User: The target is a Ruminococcus protein from the transcriptional regulators.

Target sequence: MVRLKELNPEPIRQCTIIKQKGRCSPVEVESLEVEWIAVLDRFNKLNARYKVEGLPRPEFMLLHLIAKSPSGAVKISELAAALEVTTPAVSKLLKSLEEKCAVSRVSDITDRRITYITMTKAGRQLYDRALQARRRIGLSVMERIGEQAYKQLFEQMQILYQAFEDALTDQDSDI

Starting nanobody, numbered sequentially: DVQLQASGGGSVQAGGSLRLSCVASQNIDEFYWMGWYRQVPGSQRERVALIAGTTTNYAGSVEGRFTISRDNAKNSIYLQMNNLKPEDSAVYYCRAKSFWDYWGQGTQVTVSS

Backbone model:
């Protein structure tokens, strides 16, 4: 069990911004939960606003999945499952990447109904540039907040995600 | 493909101790985290303990009695279970998370009064 106060060594921004002297009772656990959701939303908006090497984050992640696949060729359904999005959402990303000449479709030799997505040479070059640029950003962030703090934050975020998933699963009365 | 082999279950009297082991078929540094879950028949699996790098996390019902640890050289994690209670009786499963989610086969723990 991890106390939210121990996950955040400083008071949350809402409590600090409000500056309610002597009393923070209306901004307890529920307020901390909403602030976590708001922080995640701000990160999503930040990622949407800035395209590293002209490659939006969802397109980068799709190329990353192909690059990390054992064969270098991945079905659309596998990409959708890994990204936890719908196949139409993956198809939209693929259309954009095809327009950049970054991916191509390859039919299975034994069953032509099966289509794999592969990264082209141009796609590999784009992916490698984007990856390096993201590494530079990551190193800069780590230097600003400290290596131990950065690693511990990542570890705590993994545990937090799992705690949320468990709690939501317990609360889910929809069948 | 990644395989997780859990062992160390058995029968013990209340107040006793057991140590569970989980051996991975690959370097465990490659996982974001590993952990232990348990399941009583008719119930969902519940988290017992997680370990991510140097950070550990425990369910409230086992905190102070159970300790999760890892040994990178042996590609293993462990669960030291002390002061066992009958309500700790369950099948214990090892789990590892990277981009993919992996589960072991489970090991039975039975605690009698």
């Amino acid at each position: 069990m991890v106390r939210l106060k121990e996950l955040n060594p400083e008071p949350i921004r809402q409590c600090t911004i409000i500056k309610q002297k002597g009393r923070c009772s209306p901004v307890e656990v529920e307020s901390l939960e909403v602030e976590w959701i708001a922080v995640l939303d701000r990160f999503n908006k930040l990622n949407a606003r800035y395209k590293v090497e002209g490659l939006p984050r969802p397109e980068f992640m799709l190329l990353h999945l192909i690059a990390k696949s054992p064969s270098g060729a991945v079905k659309i359904s596998e990409l959708a499952a890994a990204l936890e999005v719908t196949t139409p959402a993956v198809s939209k990303l693929l259309k954009s990447l095809e327009e950049k000449c970054a991916v191509s479709r390859v039919s299975d030799i034994t069953d032509r109904r099966i289509t794999y997505i592969t990264m082209t040479k141009a796609g590999r070059q784009l992916y490698d540039r984007a990856l390096q640029a993201r590494r530079r950003i990551g190193l800069s962030v780590m230097e600003r907040i400290g290596e131990q703090a950065y690693k511990q934050l990542f570890e705590q975020m993994q545990i937090l995600y799992q705690a949320f998933e468990d709690a939501l699963t317990d609360q889910d009365s929809d069948i | 493909d990644v395989q997780l082999q859990a062992s160390g279950g058995g029968s013990v009297q209340a107040g006793g101790s057991l140590r569970l082991s989980c051996v991975a078929s690959q370097n465990i540094d490659e996982f974001y985290w590993m952990g232990w879950y348990r399941q009583v028949p008719g119930s969902q699996r519940e988290r017992v303990a997680l370990i991510a790098g140097t950070t550990t996390n425990y369910a409230g019902s086992v905190e102070g009695r159970f300790t999760i640890s890892r040994d990178n050289a042996k590609n293993s994690i462990y669960l030291q279970m002390n002061n066992l209670k009958p309500e700790d009786s369950a099948v214990y499963y090892c789990r590892a998370k990277s981009f993919w989610d992996y589960w072991g086969q489970g090991t039975q723990v039975t605690v009698s009064s």

Reply: All structures and effects described here are computed predictions, and real binding may differ.

User: What does threonine 55 to histidine do in the nanobody's CDR2?

Reply: Thr55 has no known partners, because the starting design cannot be placed reliably on the target. The variant ranks about level. His55 rests against target Glu155 and Gln156, apparently to little benefit, so the starting design remains the reference.

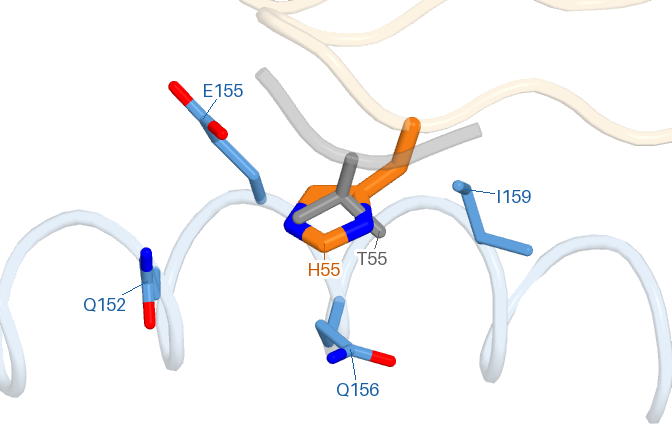
Threonine 55 to histidine near Glu155 and Gln156, with the old side chain gray, the new one orange and target residues blue. Each close-up shows one of several predicted models, with close polar atoms joined by dashes; the discussion ignores those that don't recur across predictions.

User: What about threonine 54 to serine with alanine 59 to phenylalanine?

Reply: Neither original CDR2 residue has dependable contacts. The pair ranks lower and is dropped. Docking stays uncertain, and neither replacement can be blamed individually.

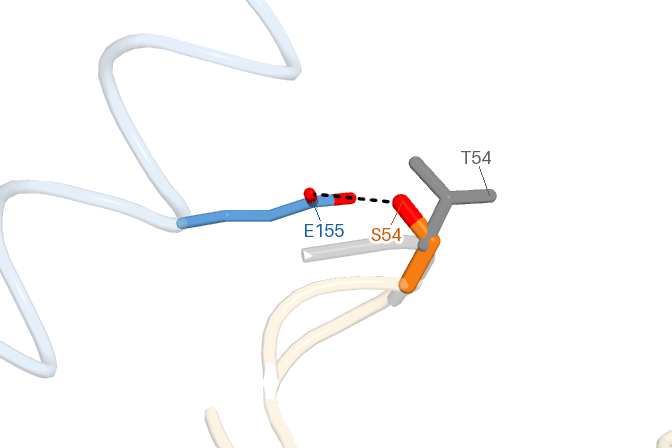
Threonine 54 to serine, shown with target Glu155.

User: And tyrosine 58 to histidine?

Reply: Tyr58, also in CDR2, has no established partner. The calculation is indifferent to this replacement. The smaller ring leaves the placement unresolved, and the reference stands.

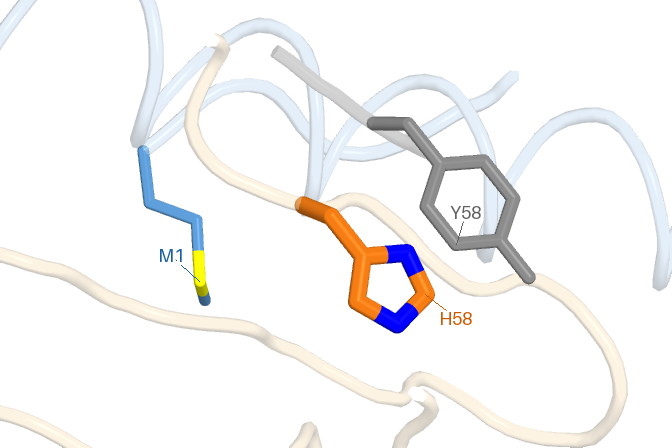
Tyrosine 58 to histidine, shown with target Met1.

User: How does tryptophan 100 to aspartate fare in CDR3?

Reply: What Trp100 touches is unclear at this stage. The variant is a poorer predicted binder and is set aside. It has no reliable placement either, though trading a broad ring for a small charge may remove useful packing surface.

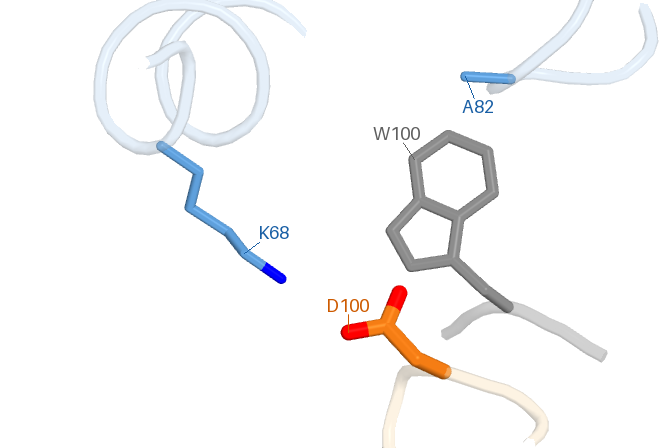
Tryptophan 100 to aspartate, shown with target Lys68 and Ala82.

User: Suppose we combine tyrosine 32 to lysine, in CDR1, with threonine 55 to valine?

Reply: Neither old residue has trustworthy contacts. The calculation disfavors the combination, so the reference holds. With docking still unsettled and both positions changed, the cause is unknown.

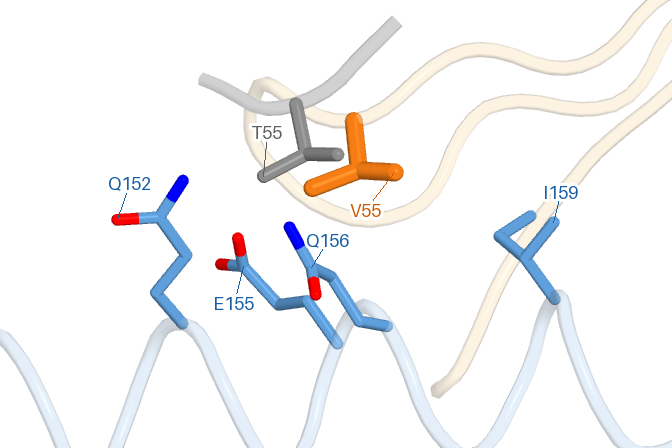
Threonine 55 to valine, shown with target Glu155, Gln156 and Ile159.

User: What happens with tyrosine 32 to valine alone?

Reply: Tyr32 still has no defined partner. This is a predicted loss, and the tyrosine stays. Valine is shorter and branches near the backbone, which might suit the loop less well, but there are no reliable contacts to explain the result.

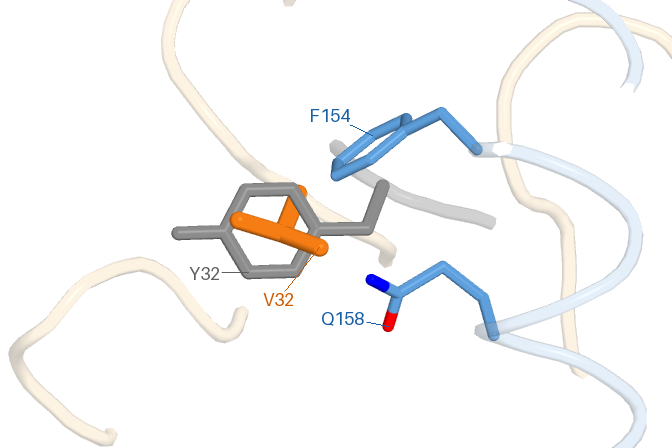
Tyrosine 32 to valine, shown with target Phe154 and Gln158.

User: And lysine 97 to arginine?

Reply: The surroundings of Lys97, in CDR3, are uncertain. The ranking hardly moves. Arginine preserves the positive charge without settling the binder's position, and it is not kept.

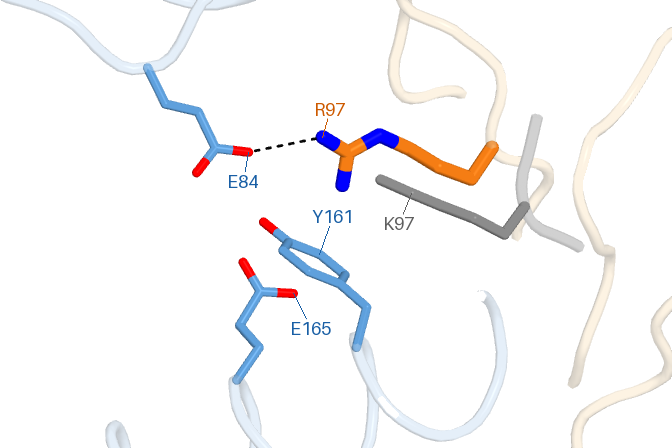
Lysine 97 to arginine, shown with target Glu84, Tyr161 and Glu165.

User: What comes of asparagine 57 to tyrosine?

Reply: Asn57, in CDR2, has no assignable contacts. The modelled interface improves, and this variant becomes the reference. Tyr57 lies against Ile159, Ala163 and Asp166 on a target helix and hydrogen-bonds to Asp166. Tyrosine probably fits because its ring can cover the nonpolar pair while its hydroxyl can reach the acid.

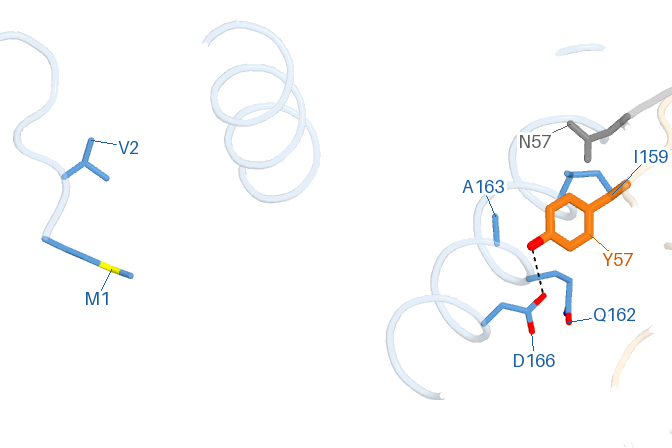
Asparagine 57 to tyrosine, shown with target Ile159, Gln162, Ala163 and Asp166.

User: On that background, what about threonine 55 to isoleucine?

Reply: Thr55 now hydrogen-bonds to target Gln156 and touches Ile159. The variant ranks much the same, so threonine stays. Ile55 gives up the bond but contacts Glu155, Gln156 and Ile159, and the added packing may offset that loss.

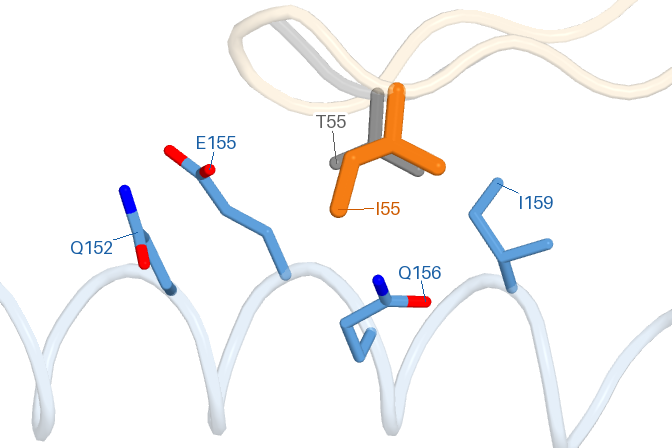
Threonine 55 to isoleucine, shown with target Glu155, Gln156 and Ile159.

User: What does tyrosine 32 to lysine do by itself?

Reply: Tyr32 sits against target Phe154 and Gln158. Predicted binding is essentially unchanged, as is the reference. Lys32 retains only the Gln158 contact, suggesting that tyrosine's contact with Phe154 contributes little here.

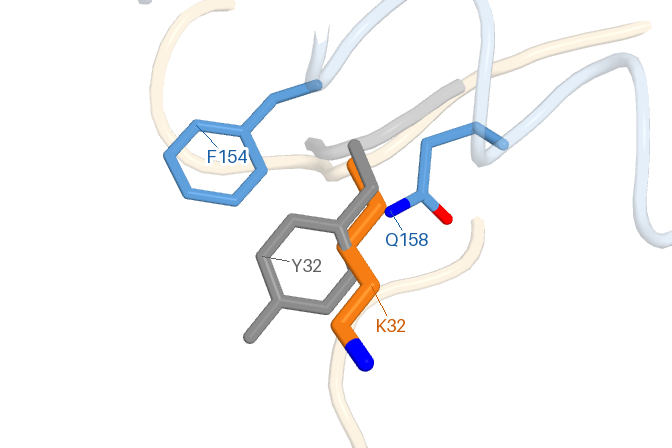
Tyrosine 32 to lysine, shown with target Phe154 and Gln158.

User: And tyrosine 32 to methionine together with tryptophan 100 to glutamine?

Reply: Tyr32 meets target Phe154 and Gln158, while Trp100 leans on Leu65 and Ala82. The modelled interface deteriorates, and both replacements are discarded. Met32 touches only Gln158, and Gln100 finds no lasting partner. Uncovering the nonpolar patch beneath the tryptophan is a plausible cause, consistent with the aspartate result, though this pair cannot isolate it.

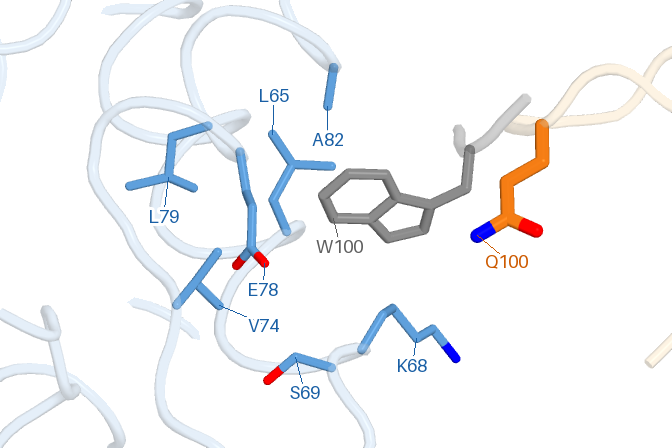
Tryptophan 100 to glutamine, shown with target Leu65, Lys68, Val74 and Ala82.

User: How about leucine 50 to valine?

Reply: Leu50, in CDR2, contacts target Gln162. The variant is a better predicted binder and takes over as the reference. Val50 keeps that contact, and binder Thr55 gains a hydrogen bond to target Glu155. Perhaps the shorter side chain lets the loop settle more comfortably against the helix.

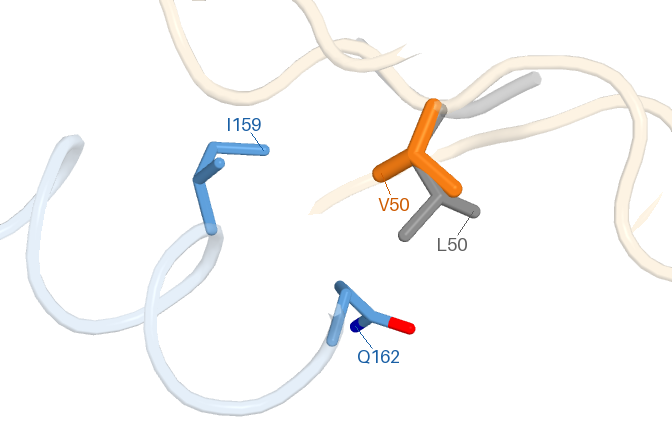
Leucine 50 to valine, shown with target Ile159 and Gln162.

User: What follows from alanine 52 to proline with tyrosine 57 to methionine?

Reply: In CDR2, Ala52 touches target Glu155 and Ile159. Tyr57 spans Ile159, Gln162, Ala163 and Asp166, hydrogen-bonding to the last. This variant ranks lower and is not retained. Both new residues reach only Ile159. Binder Val50 also loses Gln162, and framework Arg47 loses its hydrogen bond to Gln162 and salt bridge with Glu165. Either a proline-constrained backbone or the missing ring could loosen this whole stretch.

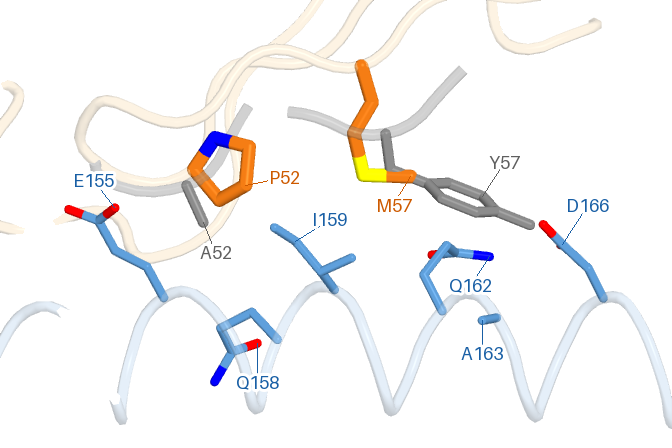
Alanine 52 to proline and tyrosine 57 to methionine, shown with target Glu155, Ile159, Gln162 and Asp166.

User: What about threonine 54 to isoleucine plus tyrosine 57 to isoleucine?

Reply: Thr54 hydrogen-bonds to target Glu155, including through backbone, and Tyr57 has the contacts just described. The predicted loss is large, and the reference stays. Ile54 only grazes Glu155, and binder Thr55 loses its bond there too. Ile57 keeps Ile159 and Ala163 but loses Gln162 and Asp166. Nonpolar side chains likely leave both acids without partners, although each replacement's share is unknown.

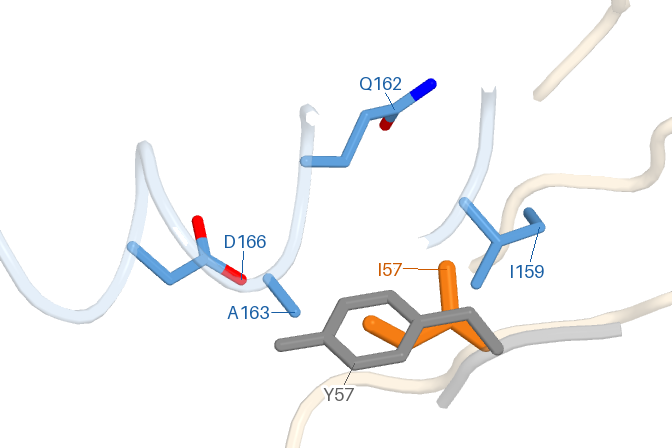
Tyrosine 57 to isoleucine, shown with target Ile159, Gln162, Ala163 and Asp166.

User: And tyrosine 32 to phenylalanine?

Reply: In the current reference, Tyr32 just brushes target Phe154 and Gln158. The calculation favors the replacement, making this the new reference. Phe32 settles against Phe154. Without a hydroxyl to accommodate, the ring may fit its aromatic neighbor more closely.

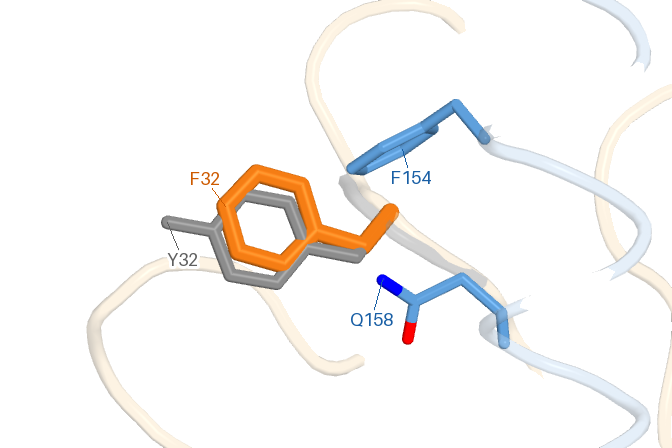
Tyrosine 32 to phenylalanine, shown with target Phe154 and Gln158.

User: How do threonine 55 to asparagine and phenylalanine 99 to valine fare together?

Reply: Thr55 here hydrogen-bonds to target Gln156 and touches Ile159, while Phe99, in CDR3, rests on Met61 and His64. The result is a predicted gain, and both replacements enter the reference. Asn55 bonds to Glu155 and keeps Ile159. Val99 contacts His64, Leu65 and Lys68, and binder Asp1 now meets target Pro70. The smaller valine may let CDR3 sit better along that helix, but neither replacement can be credited alone.

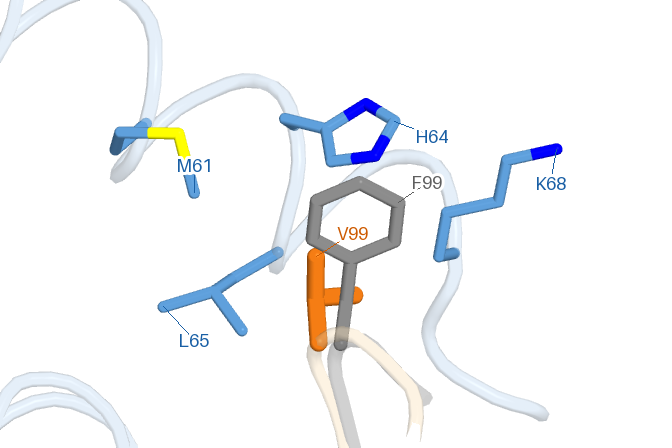
Phenylalanine 99 to valine, shown with target Met61, His64, Leu65 and Lys68.

User: What does asparagine 55 to histidine do?

Reply: Asn55 hydrogen-bonds to target Glu155 and lies against Ile159. The calculation has no clear preference, so asparagine remains. His55 bonds to Gln152, Glu155 and Gln156 and still touches Ile159. The additional bonds may merely replace ones those polar residues make with water.

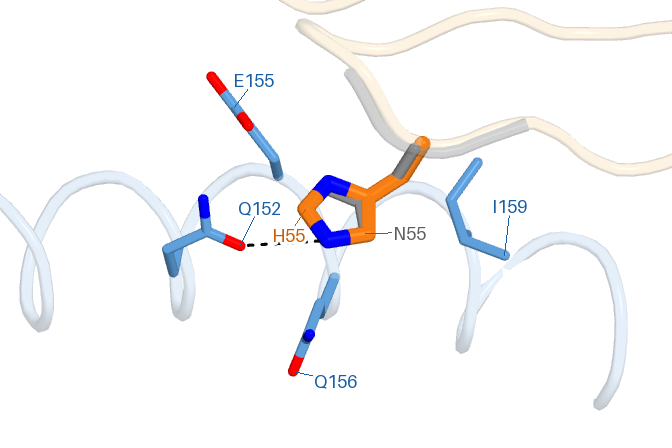
Asparagine 55 to histidine, shown with target Gln152, Glu155, Gln156 and Ile159.

User: Which design comes out best overall?

Reply: The one carrying Phe32, Val50, Asn55, Tyr57 and Val99. It ranks far higher than the start, and its interface is predicted with confidence.

Final sequence: DVQLQASGGGSVQAGGSLRLSCVASQNIDEFFWMGWYRQVPGSQRERVAVIAGTNTYYAGSVEGRFTISRDNAKNSIYLQMNNLKPEDSAVYYCRAKSVWDYWGQGTQVTVSS

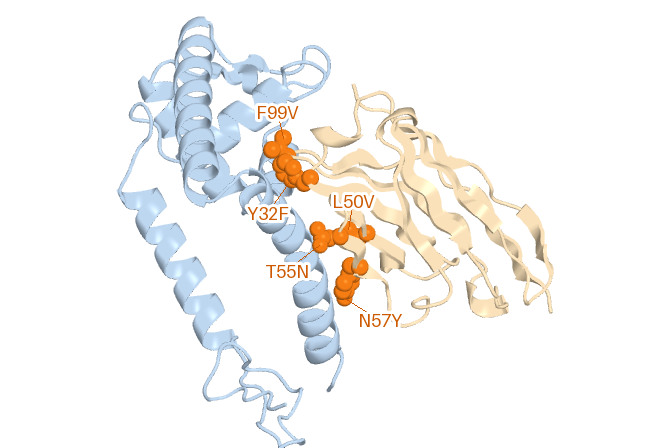
The final complex, with the target pale blue, the binder pale orange and side chains that differ from the start as orange spheres.

User: What does this target want from a binder?

Reply: The predictions favor covering two patches. Along the target helix from Phe154 to Asp166, they favor nonpolar packing combined with polar partners for the acids. Binder Tyr57 supplies both, covering Ile159 and Ala163 while bonding to Asp166. Phenylalanine suits binder position 32, against Phe154, and compact valine suits position 50, beside Gln162. Binder Arg47 forms salt bridges with Glu165 and Asp166, and Trp33 and Ala52 contact Gln158, though no variant isolates their contributions. Binder position 55 tolerates polar and nonpolar side chains, and extra contacts there bring no clear predicted gain.

At the second patch, the predictions favor keeping the large ring of binder Trp100. It spreads over target Leu65, Lys68, Ser69, Val74, Glu78 and Ala82 and hydrogen-bonds to the Leu65 backbone, with binder Val99 alongside.

The calculation disfavors aspartate at binder position 100 and valine at 32. It also disfavors the tested combinations that remove Trp100, Tyr57 or Thr54, especially the isoleucines at 54 and 57 that cost the hydrogen bonds to target Glu155 and Asp166.